Mutations in an antibody Fv modelled against an archaeal glutaredoxin-like protein

The target was a glutaredoxin-like protein of the YruB family from Archaea, and the sequence used may represent a single domain of it. The site combined helical surfaces with several loops and a short piece of strand. The binder was an antibody Fv. All structures and effects described here were computed, and none was measured in the laboratory.

Target sequence: MTKEHKVSLYRTRSCIWCHKTAELFKEKGIKFKEVWVDQDHKAAQEMIKKSGQMGVPVIEIDGQIIVGYDVEAFKKLLKFN

Starting Fv: VH: EVQLVESGGGLVQPGGSLRLSCAASEFTFDDYAMSWVRQAPGKGLEWVSVILPADITNYADSVKGRFTISRDSSKNTLYLQMNSLRAEDTAVYYCARWSLGDDSPYWGQGTLVTVSS VL: DIQMTQPPSPLFASVGDRVTITCRASQSVFQFLAWYQQKPGKAPKLLIYKVPILASGVPSRFSGSGSETEFTLTISSLQPDDFATYYCQQNYGGKYTFGQGTKVEIK

Co-folded model of the target and the binder:
Amino acid sequence: MTKEHKVSLYRTRSCIWCHKTAELFKEKGIKFKEVWVDQDHKAAQEMIKKSGQMGVPVIEIDGQIIVGYDVEAFKKLLKFN
Amino acid sequence: EVQLVESGGGLVQPGGSLRLSCAASEFTFDDYAMSWVRQAPGKGLEWVSVILPADITNYADSVKGRFTISRDSSKNTLYLQMNSLRAEDTAVYYCARWSLGDDSPYWGQGTLVTVSS
Amino acid sequence: DIQMTQPPSPLFASVGDRVTITCRASQSVFQFLAWYQQKPGKAPKLLIYKVPILASGVPSRFSGSGSETEFTLTISSLQPDDFATYYCQQNYGGKYTFGQGTKVEIK
Repeated sequence: MTKEHKVSLYRTRSCIWCHKTAELFKEKGIKFKEVWVDQDHKAAQEMIKKSGQMGVPVIEIDGQIIVGYDVEAFKKLLKFN
Repeated sequence: EVQLVESGGGLVQPGGSLRLSCAASEFTFDDYAMSWVRQAPGKGLEWVSVILPADITNYADSVKGRFTISRDSSKNTLYLQMNSLRAEDTAVYYCARWSLGDDSPYWGQGTLVTVSS
Repeated sequence: DIQMTQPPSPLFASVGDRVTITCRASQSVFQFLAWYQQKPGKAPKLLIYKVPILASGVPSRFSGSGSETEFTLTISSLQPDDFATYYCQQNYGGKYTFGQGTKVEIK
């Protein structure tokens, strides 16, 4: 049984909470794609359309959008402690 | 340096309309959120409306249905169309620009709207 | 529909005091909380964004703490330039709601 999830982290280089999210996912062995919205204007607009706001981090887990460093949502959707 | 200059304020009767403008210097509107924030005399700041990239708009409940935010990127100008004005809409109206990540806001100097008989 | 509540104004303090200003959100805004300083006749100035990040050019005596629903702005040693009104603002979910403000006045 695989516990693979499709995870994207929308982030900027200067975002402390994005770094904390990436470090948590690495610590928990969660595979994820980083989307650098400060470098890619189309990706930024995609994030804004999906989340309805401009703040980072935004995390997409299997099509669900989480805004901010929401550890309880990460635990629930990614099934870790 | 980014400059934001509001105009279009003035005295108007209750039930009337005004259109505020915010002229912006030298940046691409498509990449920024632009907002209106107002401050009634002697009172605190109140967010009014925002227009995001991809023209997504949000409004404070107190103005929804009466106010419309829009922008013309070819003129680097933000607008606030205010209809059905009430006495409680009396305030200085600031335009503000927000960058991606909601940091580095720039503020205009404000324009006064007075709604009075 | 998130409401931001700050303590009643004014807050009286003396130069050199440690000043704390609280802000409470009616529901979680996670870390999407900013603090602004405003002086009469001037546009607001950003101090803290996405608590606890200090904005560029802001003196290190300012700090922000908290998360979710309870937040604090701290001025470690009040300076004469710090007598002003302070607003918290949430920007979770694409609305930018302010608290009513807390004015710091000389004791």

Heavy-chain and light-chain residues carry the prefixes H: and L: and are numbered sequentially along each chain, without an antibody numbering scheme. Residues without a prefix belong to the target. The site included Ile16 and Trp17 in one helix, a helical face from His41 to Lys49, Val37, the loop from Gly52 to Pro57, and the segment from Val67 to Asp70. In the starting model, the heavy chain lay mainly against Ile48, Lys49 and Met54, while the light chain covered Ile16, Trp17, Gly55, Val56 and Val67 to Asp70. Each round was built on the running best and compared with it.

In round 1, L:F30K in CDR-L1 was predicted to boost binding. L:Phe30 had rested against Asp70, placing a nonpolar ring beside a carboxylate. L:Lys30 still lay against that residue, but also formed a salt bridge with it and a hydrogen bond to the backbone of Val67. A flexible, positively charged side chain appeared to suit this acidic spot, enough to outweigh the loss of packing between H:Ile56 and Lys49 elsewhere. The variant became the running best.

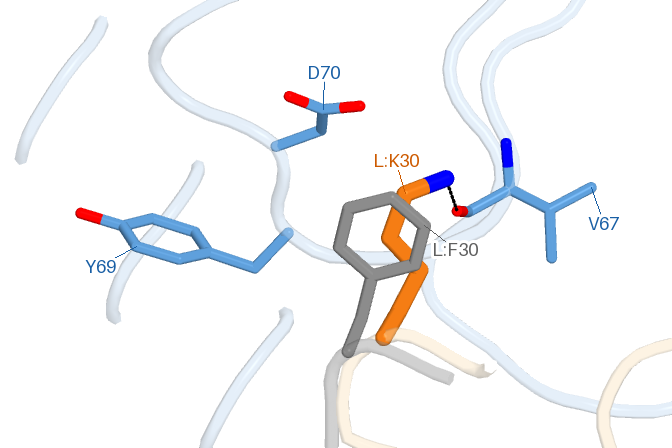
L:F30K beside target Val67, Tyr69 and Asp70, with the old side chain in gray, the new one in orange and target residues in blue. These views use one predicted model apiece and draw its polar contacts as dashes; only those that persist from model to model count as bonds in the text.

Round 2 tested L:F32L, also in CDR-L1, which ranked worse. The ring of L:Phe32 had covered Gly55, Val56, Val67 and Gly68, whereas leucine only grazed the two valines. Glycines leave the backbone exposed to a flat aromatic face, and a smaller, branched side chain probably could not cover the same surface despite being hydrophobic. Phenylalanine was retained.

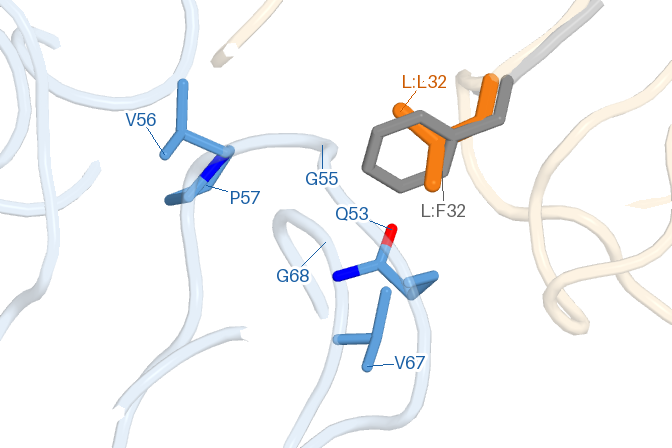
L:F32L with target Gly55, Val56, Val67 and Gly68.

Round 3 combined L:Q31G in CDR-L1 with L:Y96T in CDR-L3, and the pair was predicted to diminish binding sharply. L:Gln31 had packed against Trp17 and Tyr69, but glycine kept only a faint contact with Trp17. Neither tyrosine nor threonine at L:96 touched the target consistently. L:Lys30 also lost its hydrogen bond to Val67 and H:Pro53 its packing on Met54, while new contacts arose between L:Lys30 and Gly68 and between L:Pro52 and Ile16. Removing the glutamine side chain was a plausible cause, although L:Tyr96 may have supported the binder's own structure. The two effects could not be separated, and both mutations were dropped.

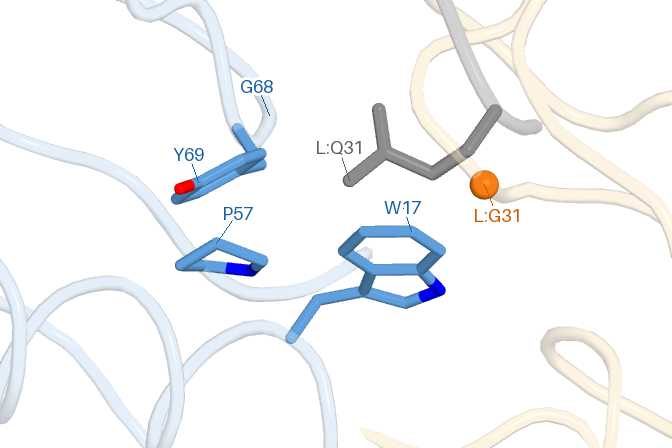
L:Q31G with target Trp17, Pro57, Gly68 and Tyr69.

L:Q31W, in round 4, ranked worse than the running best. Tryptophan packed against Trp17 and Tyr69, as glutamine had, and the heavy chain gained contacts from H:Asp31 to His41 and from H:Ala54 to Lys49. The contacts therefore did not explain the decline. A slender polar side chain may simply have fitted beside these aromatic residues more easily than a rigid indole, and glutamine stayed.

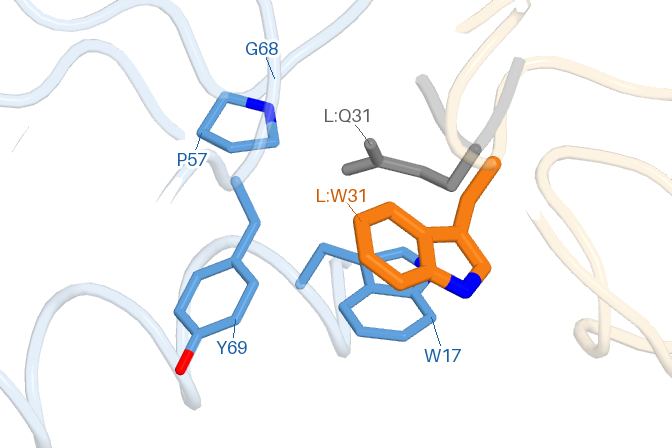
L:Q31W with target Trp17, Pro57, Gly68 and Tyr69.

In round 5, L:N91K in CDR-L3 left predicted binding essentially unchanged. Asparagine and lysine both made only marginal contact with Gln53, so the added charge had no evident partner. H:Ala54 and H:Ile56 picked up packing against Lys49 without any apparent benefit. The mutation was not kept.

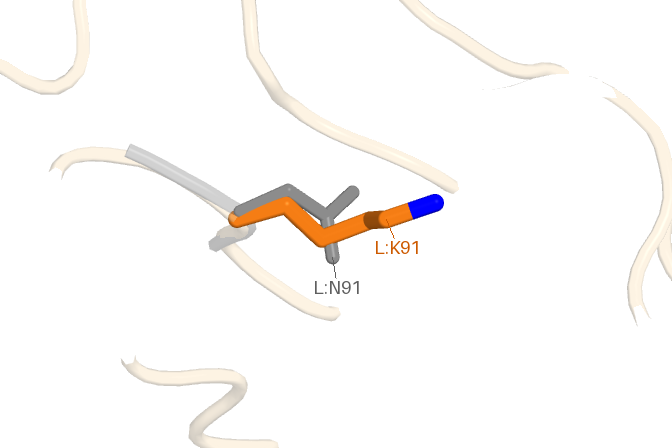
L:N91K, with no target residue near enough to be drawn.

Round 6 introduced H:S99D in CDR-H3, which ranked about level with the running best. Serine had only brushed Met54, and aspartate did the same. H:Ile56 again gained contact with Lys49. A small polar side chain, charged or neutral, seemed acceptable here, and serine remained in place.

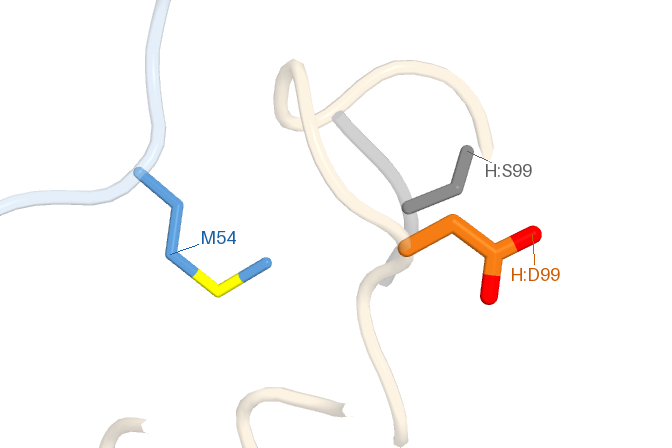
H:S99D next to target Met54.

H:S99G, the mutation in round 7, ranked far worse. The variant could not be placed on the target with confidence, so its contacts could not be read. The slight contact between serine and Met54 seemed too little to account for this. Because aspartate had been tolerated, one possible explanation was that glycine loosened CDR-H3, whose next residues, H:Leu100 and H:Gly101, engaged the target directly. The variant was discarded.

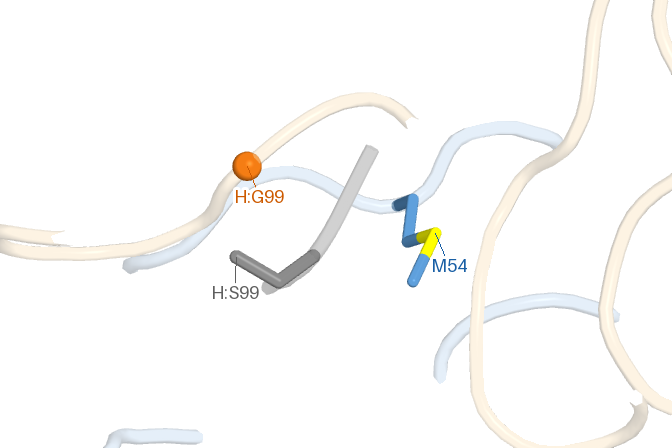
H:S99G laid onto the earlier design's pose, with target Met54.

In round 8, H:N58R in CDR-H2 was predicted to boost binding. Asparagine had made no lasting contact with the target, whereas arginine formed a hydrogen bond to the backbone of Gly52. Its greater length probably brought a hydrogen-bond donor within range of a loop that asparagine could not reach. H:Ala54 also gained packing against Lys49, although that contact had appeared before without an improvement. This design, carrying L:F30K/H:N58R, became the running best.

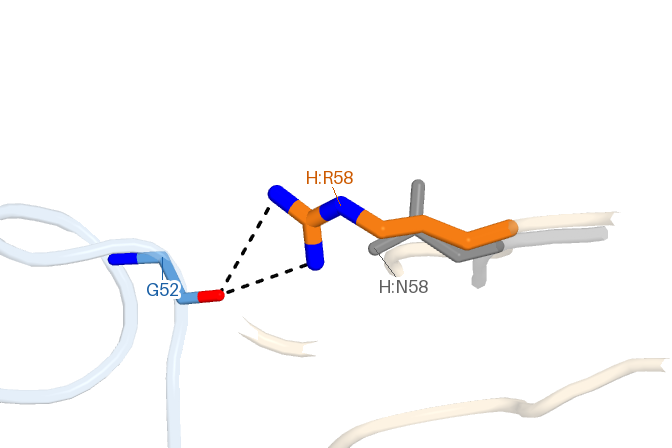
H:N58R and target Gly52.

Round 9 paired H:Y32V in CDR-H1 with L:K50N in CDR-L2, and predicted binding hardly moved. Tyrosine and valine at H:32 were both only just in touch with Met54. L:Asn50 preserved the hydrogen bond from its own backbone to Trp17, but lacked the lysine's packing on Trp17 and its hydrogen bond to the Val56 backbone. Meanwhile, the backbone of H:Asp30 bonded to Gln45, and H:Asp31 packed against His41. Either these gains offset the losses or the lysine side chain contributed little. Neither mutation was carried forward.

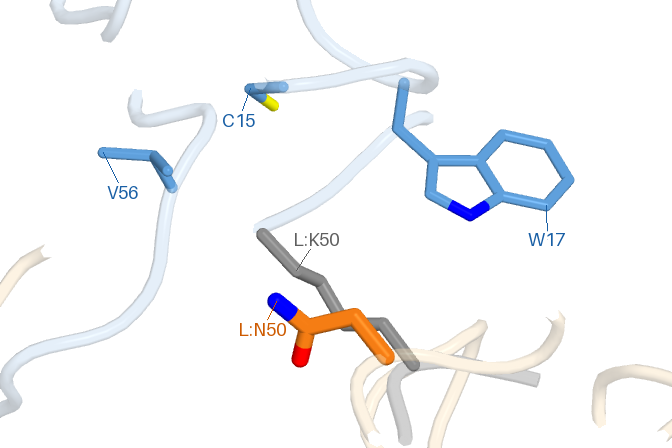
L:K50N with target Cys15, Trp17 and Val56.

Round 10 returned to H:S99D, now alongside H:Arg58, and the variant again ranked about the same as the running best. Aspartate, like serine, stayed at the fringe of Met54. The hydrogen bond from H:Asp31 to His41 disappeared at no evident cost, suggesting that it mattered little. Serine was kept.

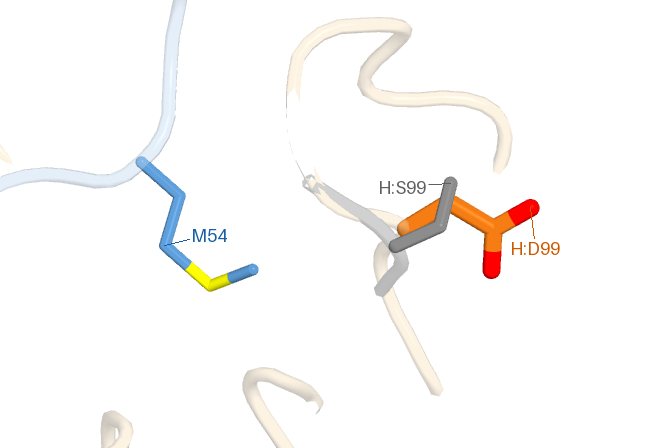
H:S99D in the design carrying H:Arg58, with target Met54.

L:P52K in CDR-L2, tested in round 11, had no clear effect on predicted binding. Proline made only a glancing contact with Trp17 in the running best, and so did lysine. The position appeared to lie at the rim of the interface, where a long charged side chain could be accommodated without finding a partner. The running best stood.

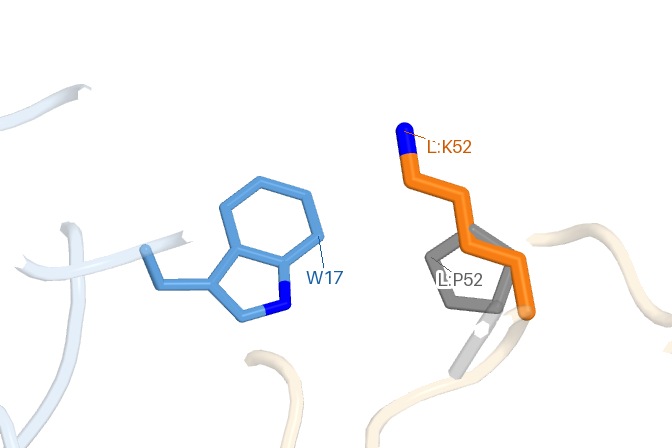
L:P52K near target Trp17.

In round 12, L:G93Q in CDR-L3 ranked neither better nor worse. Glycine and glutamine both skimmed Gly52 and Gln53. There was apparently room for a side chain, but the amide formed no hydrogen bond with the target, and the mutation was set aside.

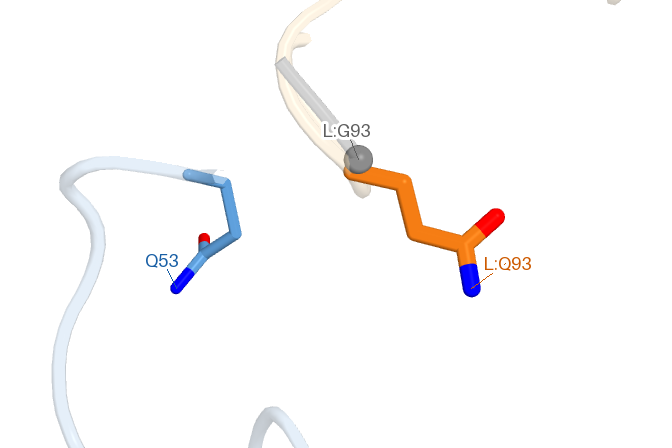
L:G93Q near target Gln53.

Round 13 combined H:D103N in CDR-H3 with L:P52S in CDR-L2, and this variant ranked better. H:Asp103 had lightly touched Ser14, whereas asparagine lightly touched Met54 and Gly55. L:Ser52 gave up the proline's faint contact with Trp17. The clearest gain lay at an unchanged residue, H:Gly101, which added a backbone-to-backbone hydrogen bond with Val56 to its existing pairing with Met54. Removing a negative charge may have let CDR-H3 settle closer to the target loop, but neither mutation was tested alone, so the credit could not be assigned. Both entered the running best.

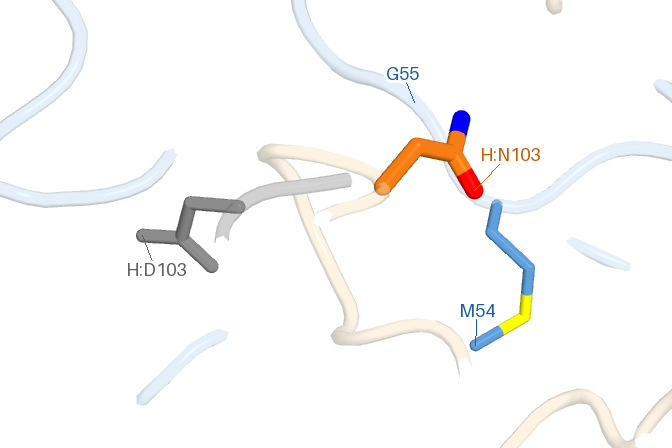
H:D103N with target Met54 and Gly55, the old binder laid onto the new pose.

In round 14, L:K30Y was predicted to diminish binding greatly. Tyrosine packed against Asp70 and formed a hydrogen bond with it, but the salt bridge and the bond to the Val67 backbone were gone. The backbone hydrogen bond from L:Lys50 to Trp17 was lost too. Together with round 1, this suggested that the position favored a flexible, positively charged side chain, and that a neutral hydrogen bond to Asp70 was a poor substitute. Lysine was retained.

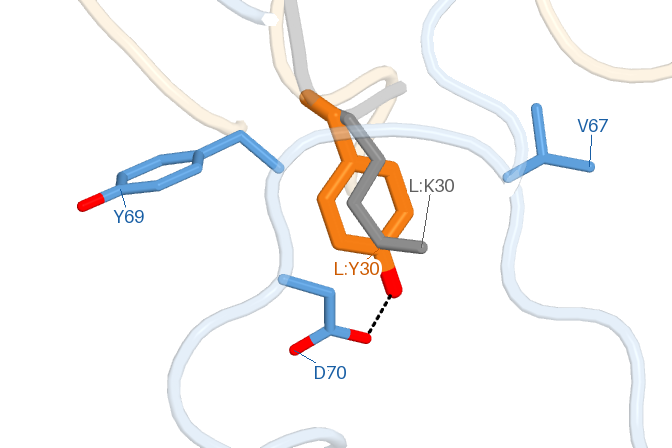
L:K30Y with target Val67, Tyr69 and Asp70.

Round 15 joined H:A33E in CDR-H1 with H:L100Y in CDR-H3, and the result ranked far worse, with no reliable model of the complex. In the running best, H:Ala33 had packed against Met54, and H:Leu100 against Val37, Ala44 and Met54. Glutamate could have forced a charge against this nonpolar patch, and tyrosine could have been too large for the space that leucine filled. Either or both might have been responsible, and neither was kept.

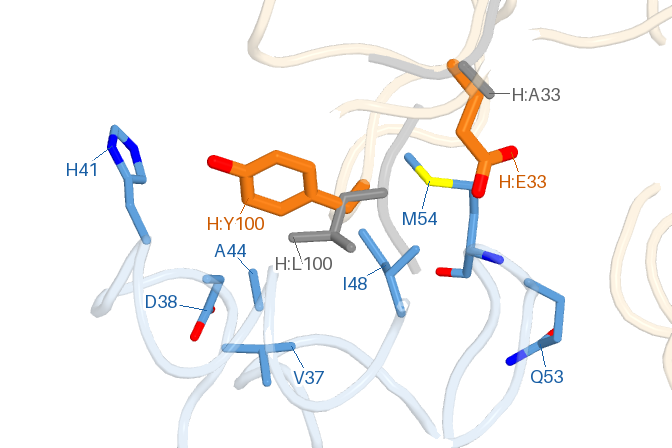
H:A33E/H:L100Y laid onto the earlier design's pose, with target residues including Val37, His41, Ala44, Ile48 and Met54.

H:D31G in CDR-H1, examined in round 16, left the ranking about where it was. By this stage aspartate made only weak contacts with His41, Gln45 and Met54, and glycine kept just the one with Met54. As in round 10, the approach to His41 seemed dispensable. The running best was unchanged.

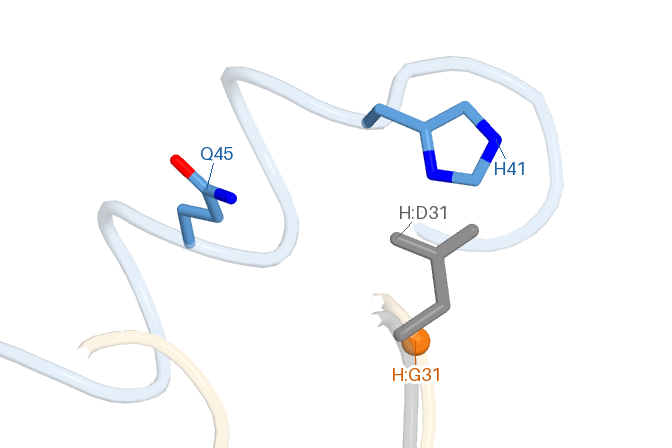
H:D31G near target His41 and Gln45.

In round 17, L:K30F/L:I53G was predicted to diminish binding. Restoring phenylalanine in CDR-L1 preserved packing on Asp70 but removed the salt bridge and the hydrogen bond to Val67. In CDR-L2, glycine abolished the hydrophobic contact that L:Ile53 had made with Ile16. Round 1 had already favored lysine over phenylalanine, so the reversion probably contributed, while the cost of losing the isoleucine remained unresolved. The pair was rejected.

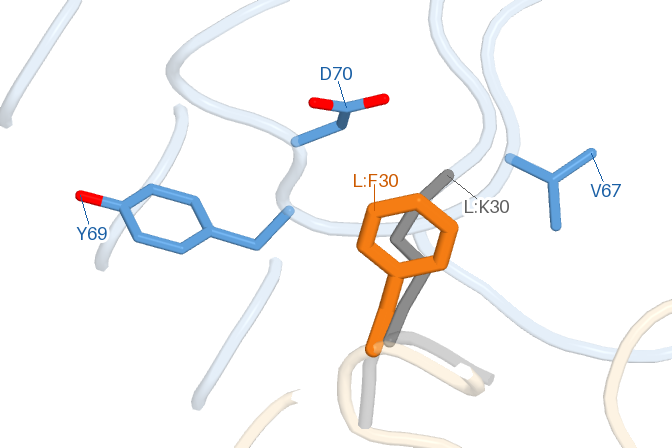
L:K30F with target Val67, Tyr69 and Asp70.

Round 18 tested L:K50T, which made little difference to predicted binding. Threonine kept both the backbone hydrogen bond to Trp17 and the packing against it, losing only the lysine's bond to the Val56 backbone. With round 9, this suggested that the main chain at L:50 mattered more than the length or charge of the side chain. The mutation was not adopted.

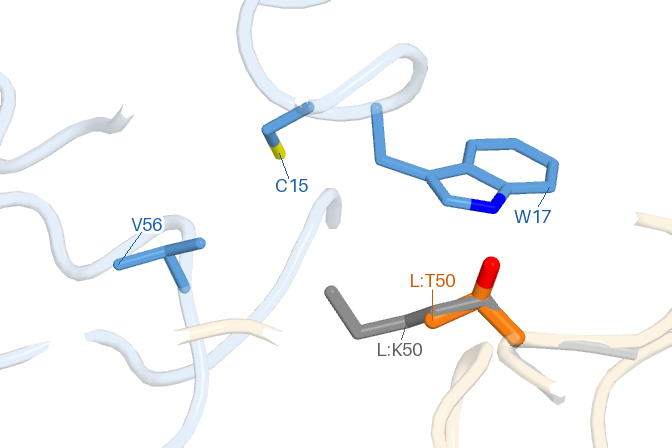
L:K50T with target Cys15, Trp17 and Val56.

The best design overall was that of round 13, carrying H:N58R/H:D103N/L:F30K/L:P52S. It ranked far better than the starting Fv, and its interface was predicted with confidence.

Final Fv: VH: EVQLVESGGGLVQPGGSLRLSCAASEFTFDDYAMSWVRQAPGKGLEWVSVILPADITRYADSVKGRFTISRDSSKNTLYLQMNSLRAEDTAVYYCARWSLGDNSPYWGQGTLVTVSS VL: DIQMTQPPSPLFASVGDRVTITCRASQSVKQFLAWYQQKPGKAPKLLIYKVSILASGVPSRFSGSGSETEFTLTISSLQPDDFATYYCQQNYGGKYTFGQGTKVEIK

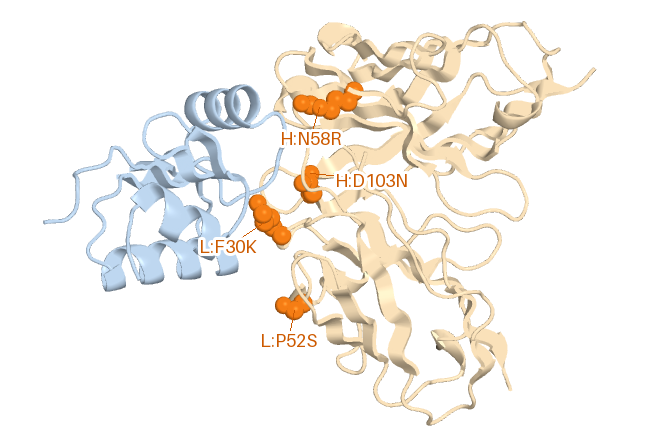
The whole final complex, with the target in pale blue, the binder in pale orange and the side chains that differ from the start as orange spheres.

Taken together, the predictions favored a binder that combined nonpolar packing with hydrogen bonds to the target's exposed backbone. On the light chain, they favored lysine at L:30 to pair with Asp70 and reach the Val67 backbone, glutamine at L:31 against Trp17 and Tyr69, and an aromatic ring at L:32 over Gly55, Val56, Val67 and Gly68. L:Ile53 on Ile16 and L:Tyr92 on Val67 completed this side, although neither was tested alone. On the heavy chain, the preferred model surrounded Met54 with the nonpolar H:Ala33, H:Leu52, H:Pro53 and H:Leu100, paired the backbone of H:Gly101 with Met54 and Val56, and reached Gly52 with a long hydrogen-bond donor, H:Arg58. H:Asn103 and L:Ser52 were favored as a pair.

The predictions argued against aromatic residues at L:30, tryptophan at L:31, leucine at L:32 and glycine at H:99, and against the combinations L:Q31G/L:Y96T and H:A33E/H:L100Y. The substitutions tried at H:31, L:50, L:91 and L:93 were tolerated without gain, and extra packing against His41 or Lys49 did not reliably help. Added charge was predicted to pay off where the side chain reached a specific partner, as at Asp70 and the Gly52 backbone.